# Nanobody changes against the Type I restriction modification DNA specificity domain-containing protein from Oscillospiraceae

Target sequence: MHLGELASVRSGLVLARKESREPTPYCYNLLTLRSIHPDGSIAQEDLSVFHASDPLKTEYLTQPGDIIVRLTTPYTAALIDSTTTGLVVSSNFMIIRTESNTLLPDYLFWLLNTPAVKRRIYTSTTSNVLSAVKASFFTQFQFHVPSIAQQERIGQIHKLARRETALLHQLAEEKEKYYAAILAREDSSMKRGTSV

Starting nanobody, with residues in both chains numbered sequentially as shown: QVQLQESGGGLVQPGGSLTLSCAASGYTFSTYSMGWFRQAPGKENEGVAAITAGVGLTTYADSVKGRFTISRDNAKDTVYLRMNSLKPEDTAIYYCASGGINLSGGTGKLYWGQGTQVTVSS

A model of the two together, with the target as the first chain:
């Protein structure tokens, strides 16, 4: 089946057309390329503010279940949940919204982040850095749609694996801080201490 | 029906402080951006400060940066403007506004409060 039969695909907003240089009542949180991390998470500290001259259409605002794909390397996809709704999506991204119960967002999120799919996105360009990934790549993207039960299984495993990996990275960071402090303390002790 | 009600205005001496409040009702406050605007006699309405929904990113006009602080309390459906080091030039009617994000409708209506007078003079 083609992805375009199961989801809508839309390029994000061209920001210059709606931007206001002064504060307006239409003040939004903006997705940035930096805010989408390689693991597909969205870092709220890397969001920016966007002042619009007029209210923005909801088609350009993130909704739960949306898949937002970076249109530059490494083409990471992010999955939108209740904590990441209402973000403005610029033309640096593709917005993919599943429209049926036959394709689950959690499964599509995993699928689009596989090395195989990322490789297909890369090769679909003219191998020119200035070439944009087109909506037609996604609408014409052909894949086997597994059963709902299989999709749920893959989505659940992916979710748990991402959580475990995130915790392991956090632990590694804390260990690095801990040992840096120990070594600094040991160095200070040696400078104060005189062997007898 | 959406209602925005400002309070906390008044007369204050130069260098003084005031905190304005804007109580919102009749809609899901947490899903909308909020802003403070002001209009001095004979002048156009100008944006003072704005705060986004959710994350709460703030923006300030250059004329108030470092002196004013916008904040929001989604549990009380209220947005605040803490104004420090007030100057005579800050004398204006201050309005809160709610607009922009409407996750259900696509286009948010712009709602304005009634305004509260701030007068800075000796």
């Amino acid at each position: 089946m083609h992805l375009g039969e199961l989801a809508s695909v839309r390029s994000g907003l061209v920001l210059a057309r709606k931007e206001s240089r002064e504060p307006t009542p239409y003040c939004y949180n903006l997705l940035t390329l930096r805010s989408i991390h390689p693991d597909g998470s969205i870092a709220q500290e890397d969001l920016s503010v966007f002042h619009a001259s007029d209210p923005l259409k909801t088609e350009y605002l993130t909704q739960p279940g949306d898949i937002i794909v970076r249109l530059t390397t490494p083409y990471t996809a992010a999955l939108i949940d209740s904590t990441t709704t209402g973000l403005v999506v610029s033309s640096n991204f593709m917005i993919i919204r599943t429209e049926s119960n036959t394709l689950l967002p959690d499964y599509l999120f995993w699928l689009l982040n596989t090395p195989a799919v990322k490789r297909r996105i890369y090769t679909s360009t003219t191998s020119n850095v200035l070439s944009a990934v087109k909506a037609s790549f996604f609408t014409q993207f052909q894949f086997h749609v597994p059963s709902i039960a299989q999709q749920e299984r893959i989505g659940q495993i992916h979710k748990l694996a991402r959580r475990e990996t995130a915790l392991l990275h956090q632990l590694a960071e804390e260990k690095e801080k801990y040992y840096a402090a120990i070594l600094a303390r040991e160095d200070s002790s040696m400078k104060r201490g005189t062997s007898v | 029906q959406v209602q925005l009600q400002e309070s906390g205005g008044g007369l204050v001496q130069p260098g003084g402080s005031l905190t304005l409040s804007c109580a919102a009702s009749g809609y899901t406050f947490s899903t909308y951006s909020m802003g403070w605007f002001r209009q001095a006699p004979g002048k156009e309405n100008e944006g003072v400060a704005a705060i986004t929904a959710g994350v709460g990113l703030t923006t300030y006009a250059d004329s108030v940066k470092g002196r004013f602080t916008i904040s929001r309390d989604n549990a009380k459906d209220t947005v605040y403007l803490r104004m420090n080091s007030l100057k005579p030039e800050d004398t204006a009617i201050y309005y809160c506004a709610s607009g922009g994000i409407n996750l259900s409708g696509g286009t948010g209506k712009l709602y304005w409060g009634q305004g509260t007078q701030v007068t800075v003079s000796s």

Structures and binding outcomes alike were computed, not measured, so experiments might show something different.

## Thr52 to Phe with Val55 to Ser

The complex formed by the target and the binder bearing Thr52 to Phe and Val55 to Ser was predicted to be far looser than with the parent sequence, which was kept. Both residues sit in CDR2. In the parent, Thr52 packed against target Cys27, Tyr28 and Asn29 and hydrogen-bonded to Asn29, while Val55 also packed on Asn29. The model gave no dependable placement for the variant, so its new contacts cannot be read. Phenylalanine cannot replace the threonine's side-chain hydrogen bond, which may have contributed, but the two changes were not separated.

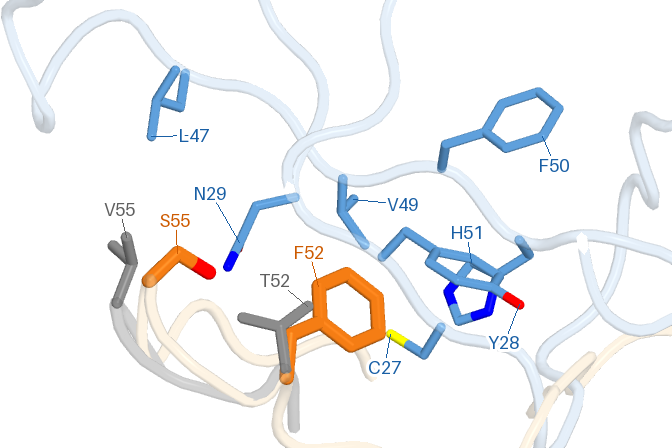
Thr52 to Phe and Val55 to Ser laid onto the earlier design's pose, near target Cys27, Tyr28 and Asn29; the old side chains are gray, the new ones orange and the target's residues blue. These views use one predicted model apiece and draw its polar contacts as dashes; the text follows the consensus of the predictions, so the two can differ.

## Thr52 to Leu with Asn102 to Ser

In the variant with Thr52 to Leu and Asn102 to Ser, recognition of the target was predicted to be much poorer, and the parent sequence stayed in place. Thr52 again gave up its packing on target Cys27, Tyr28 and Asn29 and its hydrogen bond to Asn29. Asn102, in CDR3, had made no lasting contact with the target. Leucine is close to threonine in bulk but has no polar group to offer Asn29, a plausible reason for the decline. The share due to Asn102 to Ser is unknown, and the variant's pose was too uncertain to interpret.

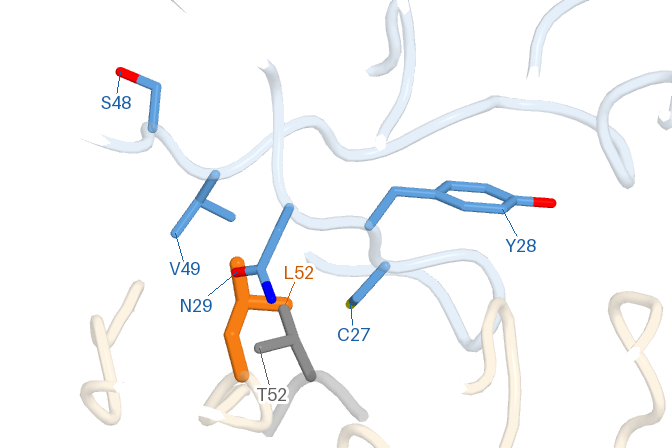
Thr52 to Leu, shown with target Cys27, Tyr28, Asn29, Ser48 and Val49.

## Thr52 to Gly

Benchmarked against the parent sequence, the Thr52 to Gly variant was predicted to rank far lower for binding, so the parent was retained. This round changed position 52 alone. Glycine has no side chain with which to pack on target Cys27, Tyr28 and Asn29 or to hydrogen-bond to Asn29. Losing that polar contact is an explanation that would fit phenylalanine, leucine and glycine alike, although no reliable pose was available to confirm it.

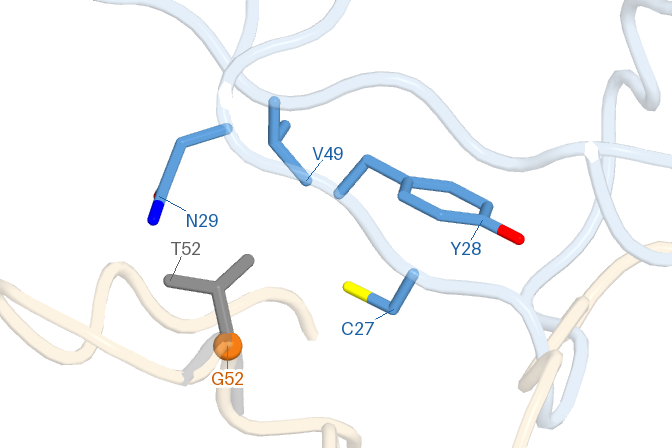
Thr52 to Gly laid onto the earlier design's pose, with target Cys27, Tyr28, Asn29 and Val49.

## Ser33 to Trp with Ile101 to Leu

When Ser33 to Trp and Ile101 to Leu were introduced together into the parent sequence, predicted binding to the target declined sharply; the parent was kept. Ser33, in CDR1, had packed on target Cys27, and its side chain had hydrogen-bonded to the backbone of Pro25 and Cys27. Ile101, in CDR3, had packed on target Tyr28. Tryptophan is far larger than serine and may not have fitted in that space. The modelled complex was too unsettled to show this, and neither change was tested alone.

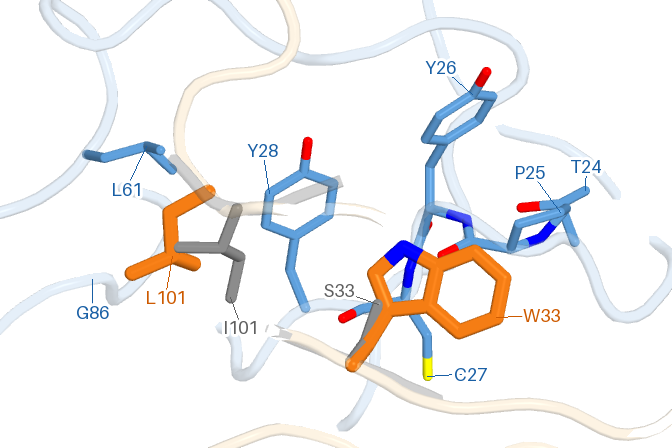
Ser33 to Trp and Ile101 to Leu laid onto the earlier design's pose, near target Pro25, Cys27 and Tyr28.

## Val55 to Gly

If Val55 to Gly went ahead, the parent sequence was predicted to be the better binder of the target by a wide margin, and it was carried on unchanged. Val55 lies in CDR2, where its side chain packed on target Asn29. Glycine removes that nonpolar surface entirely, which probably weakened this part of the interface. The variant had no trustworthy pose from which to judge what remained.

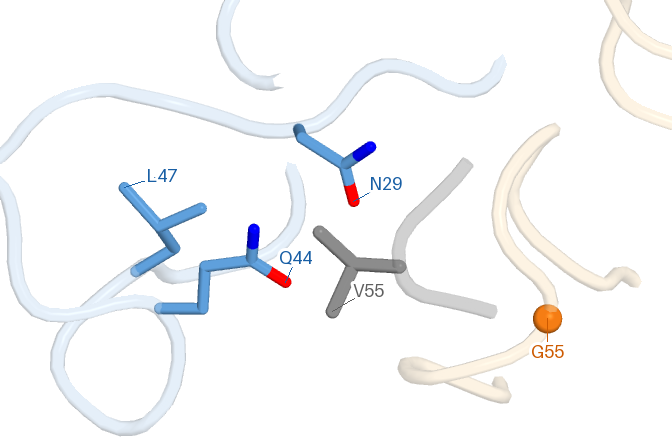
Val55 to Gly laid onto the earlier design's pose, with target Asn29, Gln44 and Leu47.

## Leu103 to Phe

The affinity class for Leu103 to Phe was predicted to be unaltered, and the parent sequence was kept. In the parent, this CDR3 leucine only grazed target Thr85 and Gly86. The larger, aromatic phenylalanine packed on target Thr58, Gln63 and Thr85. These extra contacts brought no predicted gain, and the contacts themselves do not show why.

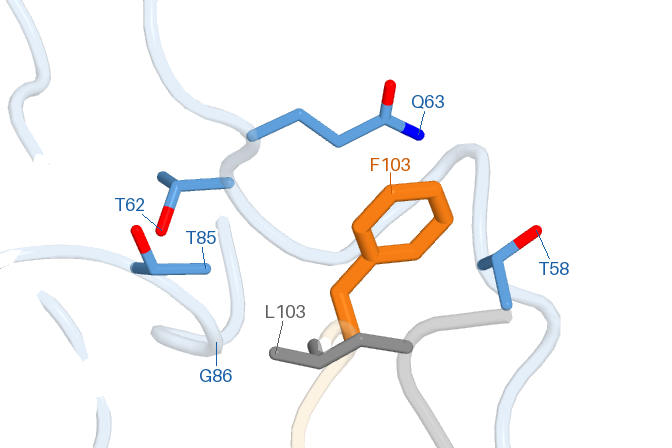
Leu103 to Phe, with target Thr58, Thr62, Gln63, Thr85 and Gly86.

## Leu57 to Met with Gly106 to Ala

The complex formed by the target and the binder bearing Leu57 to Met and Gly106 to Ala was predicted to be far looser than with the parent sequence, which remained in use. Leu57, in CDR2, had packed on target Leu47, Ser48 and Val49. Gly106, in CDR3, had made only marginal contact with target Thr58. Methionine is nonpolar like leucine and alanine adds little bulk, so the contacts do not explain so large a drop. The two effects were not separated, and the new pose was not dependable.

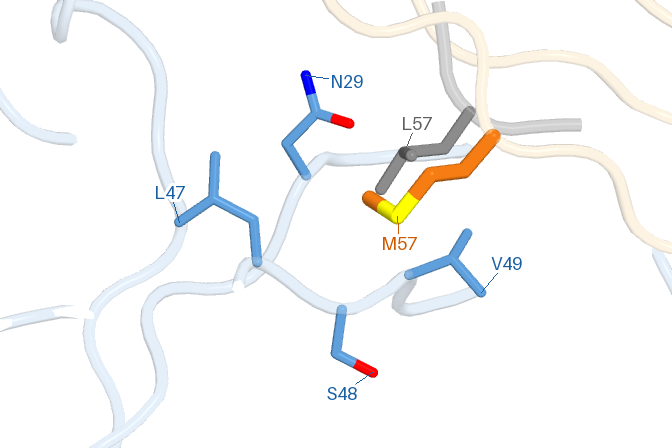
Leu57 to Met, with target Asn29, Leu47, Ser48 and Val49.

## Gly100 to His

In the Gly100 to His variant, recognition of the target was predicted to be much poorer, and the parent sequence was kept. Gly100 is a CDR3 residue that lay close to target Pro25, Tyr26 and Tyr28 while making only slight contact. Histidine puts a sizeable ring where there had been no side chain, so crowding is a reasonable inference. No confident arrangement of the variant was found to test it.

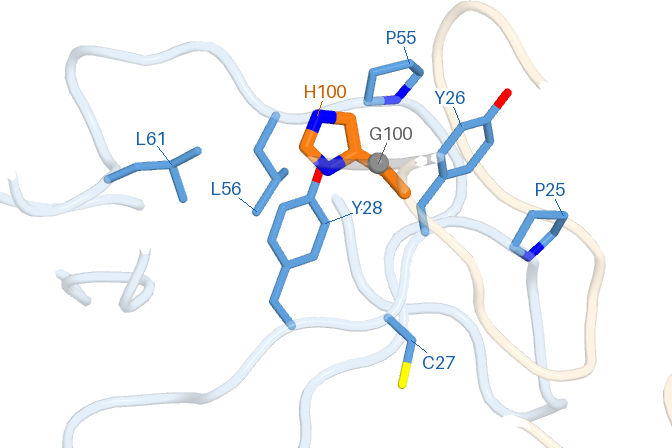
Gly100 to His laid onto the earlier design's pose, near target Pro25, Tyr26, Cys27 and Tyr28.

## Val55 to Pro with Ile101 to Thr

Benchmarked against the parent sequence, the variant with Val55 to Pro and Ile101 to Thr was predicted to rank higher for binding, and it became the new parent. Pro55 still packed on target Asn29, and Thr101 still packed on target Tyr28. Elsewhere, the backbone of Gly99 gained a hydrogen bond to the backbone of target Pro25, while Thr52 lost its packing on Tyr28. Proline, unlike glycine, keeps a nonpolar side chain against Asn29, which may have helped. The gain belongs to the pair, since neither change was isolated.

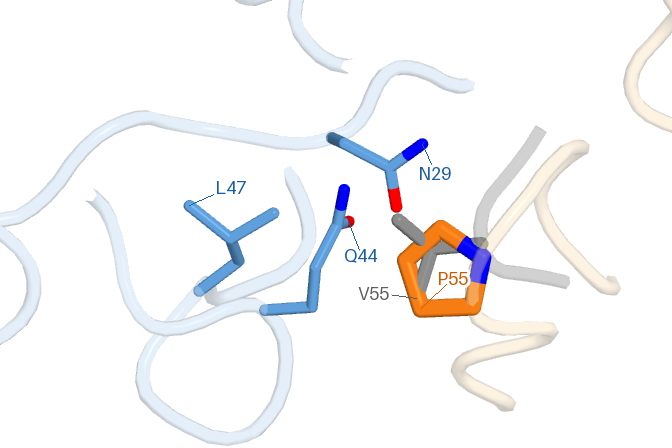
Val55 to Pro, with target Asn29, Gln44 and Leu47.

## Gly100 to Val

When Gly100 to Val was introduced into the parent sequence, predicted binding to the target declined sharply, and the change was not carried forward. The glycine still made only slight contact with target Pro25, Tyr26 and Tyr28. Valine is nonpolar, unlike histidine, yet the fall was again large. Added size is thus a likelier problem than polarity, though the variant's pose was too poorly defined to show a clash.

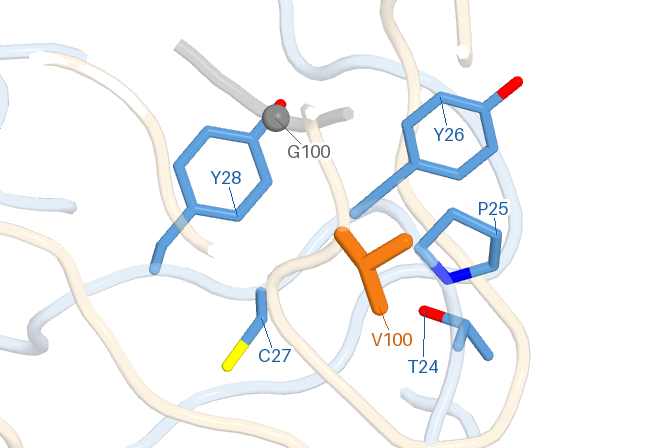
Gly100 to Val laid onto the earlier design's pose, with target Thr24, Pro25, Tyr26, Cys27 and Tyr28.

## Gly99 to Val

If Gly99 to Val went ahead, the parent sequence was predicted to be by far the better binder of the target, so it was retained. Gly99, next to Gly100 in CDR3, hydrogen-bonded through its backbone to the backbone of target Pro25. Valine also has a backbone, but its bulkier side chain may have prevented the same close approach. This remains an inference, because the model did not settle on a pose.

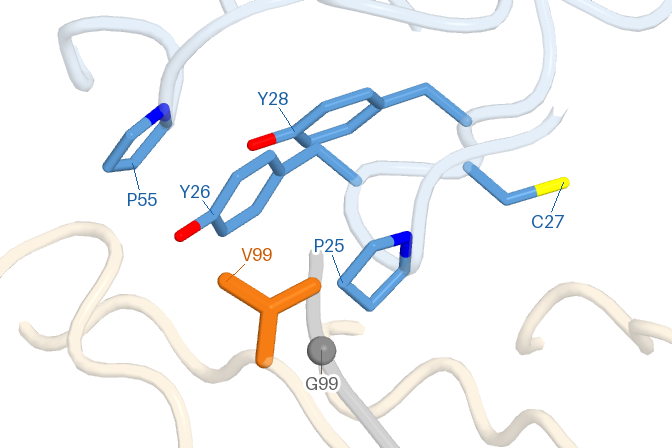
Gly99 to Val, with target Pro25, Tyr26, Cys27, Tyr28 and Pro55.

## Leu110 to Ala

The affinity class for Leu110 to Ala was predicted to be improved, and the variant became the new parent. Leu110, in CDR3, had packed on target Pro25; the smaller Ala110 packed on both Pro25 and Tyr26. Thr52 regained its packing on target Tyr28, and Asn102 came to rest against target Gly86. A smaller side chain may have let the surfaces fit together more closely.

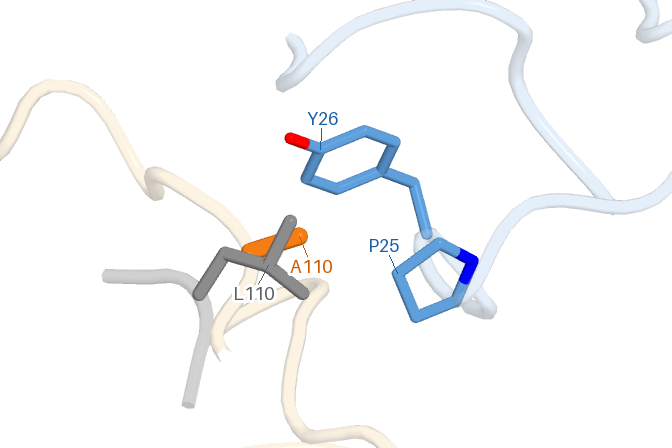
Leu110 to Ala, with target Pro25 and Tyr26.

## Ser33 to Arg with Ser104 to Arg

The complex formed by the target and the binder bearing Ser33 to Arg and Ser104 to Arg was predicted to be far looser than with the parent sequence, which was kept. Ser33 had packed on target Cys27, with its side chain hydrogen-bonded to that residue's backbone. Ser104, in CDR3, had packed on target Thr58. Arginine is much larger than serine and carries a positive charge, so either site may have been a poor fit for it. With no firm pose, this round could not apportion the loss.

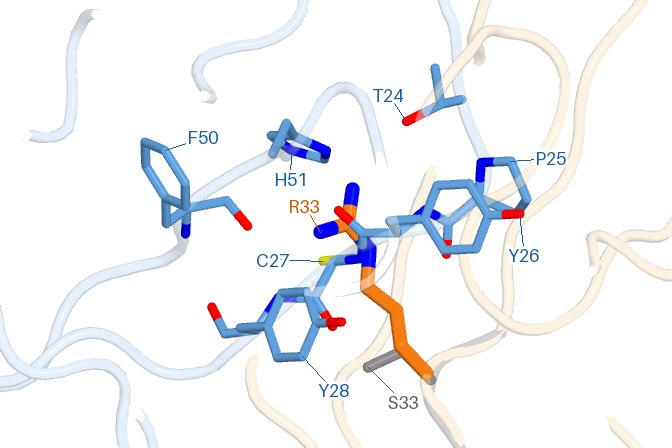
Ser33 to Arg laid onto the earlier design's pose, near target Pro25, Tyr26, Cys27 and Tyr28.

## Gly105 to Thr

In the Gly105 to Thr variant, recognition of the target was predicted to be better, and the variant became the new parent. Gly105, in CDR3, had just brushed target Thr58, whereas Thr105 made no lasting contact with the target. The gain therefore cannot be traced to a new contact, and its cause is left open.

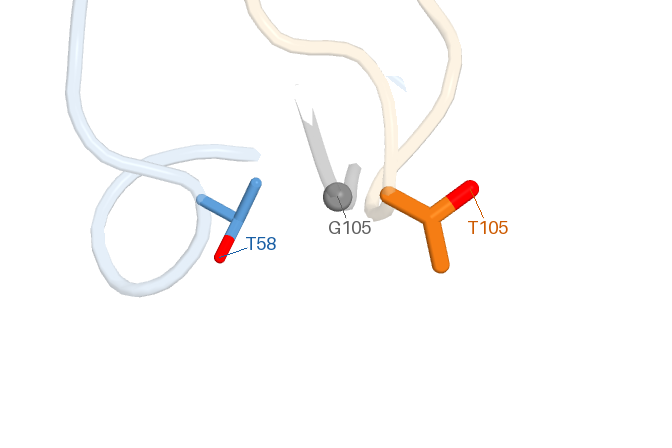
Gly105 to Thr, with target Thr58.

## Ser104 to Arg

Benchmarked against the parent sequence, the Ser104 to Arg variant was predicted to rank lower for binding, and the parent was kept. Ser104 had packed on target Gln63, but Arg104 held no steady contact. The long, charged side chain probably suited this spot less well than the small serine. Tested alone, the change was unfavorable, though the drop was smaller than when Ser33 to Arg accompanied it in an earlier parent.

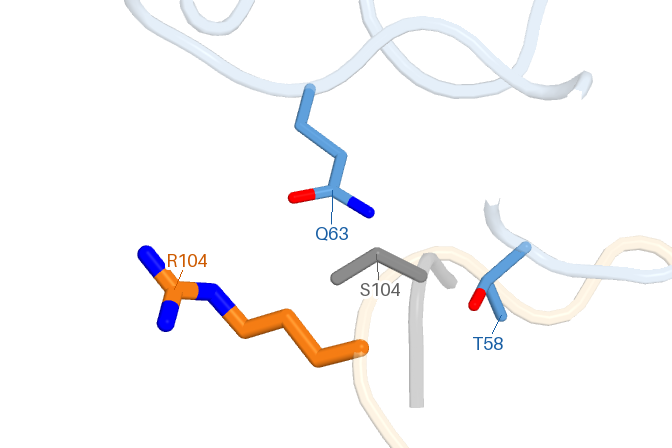
Ser104 to Arg, with target Thr58 and Gln63.

## Gly100 to Ile with Thr105 to Ser

When Gly100 to Ile and Thr105 to Ser were introduced into the parent sequence, predicted binding to the target declined sharply, and the parent was retained. Gly100 lay lightly against target Pro25, Tyr26, Cys27 and Tyr28, while Thr105 touched nothing consistently. Isoleucine's bulk offers the same tentative explanation as histidine's and valine's. The contribution of Thr105 to Ser is unknown, and the pose was again unreliable.

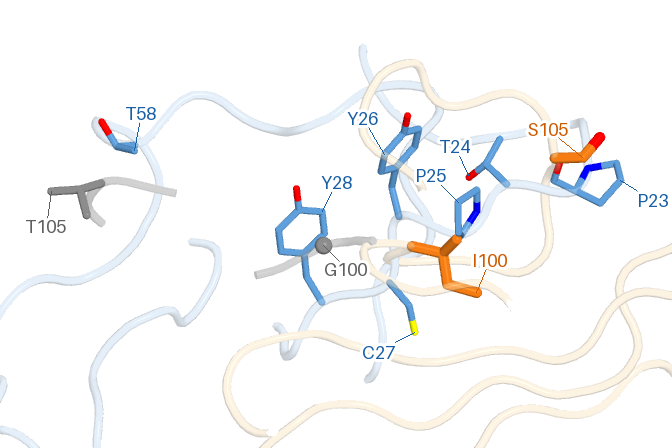
Gly100 to Ile and Thr105 to Ser laid onto the earlier design's pose, near target Pro25, Tyr26, Cys27, Tyr28 and Thr58.

## The overall best design

The best design carried Val55 to Pro, Ile101 to Thr, Leu110 to Ala and Gly105 to Thr, and was predicted to bind far better than the starting nanobody.

Best nanobody sequence: QVQLQESGGGLVQPGGSLTLSCAASGYTFSTYSMGWFRQAPGKENEGVAAITAGPGLTTYADSVKGRFTISRDNAKDTVYLRMNSLKPEDTAIYYCASGGTNLSTGTGKAYWGQGTQVTVSS

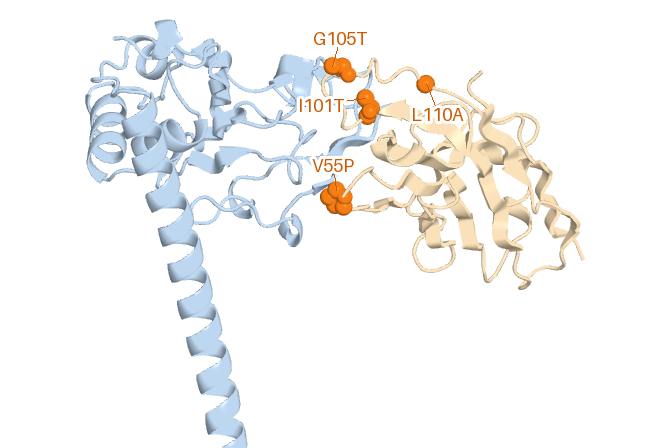
The whole final complex, with the target pale blue, the binder pale orange and the side chains that differ from the start shown as orange spheres.

## What this target wants from a binder

The predictions favor a compact, closely fitted interface centered on target Pro25 to Asn29. At binder position 52, they favor threonine, which can both pack and hydrogen-bond to Asn29; no replacement held up. Position 33 appears to need a small polar residue such as serine, although tryptophan and arginine were tried there only alongside other changes. Position 55 calls for a nonpolar side chain against Asn29: glycine was poor, while proline did well together with Ile101 to Thr.

Leu57 packs on target Leu47, Ser48 and Val49, and Thr59 hydrogen-bonds to His51. Keeping both is the cautious choice, since Leu57 was changed only in a pair and Thr59 never was. The backbone of Ala53 also hydrogen-bonds to Asn29. Around Pro25, Phe37, Ala97 and Trp112 supply untested nonpolar packing, and alanine is favored over leucine at position 110.

In CDR3, glycine is favored at positions 99 and 100, where every larger residue tried was predicted to be much worse. Serine is favored over arginine at 104, and threonine over glycine at 105 for reasons the contacts do not reveal. The main things to avoid are bulk beside Pro25 to Tyr28, loss of the polar contact with Asn29, and the assumption that more contact means tighter binding: Leu103 to Phe added contacts without a predicted benefit.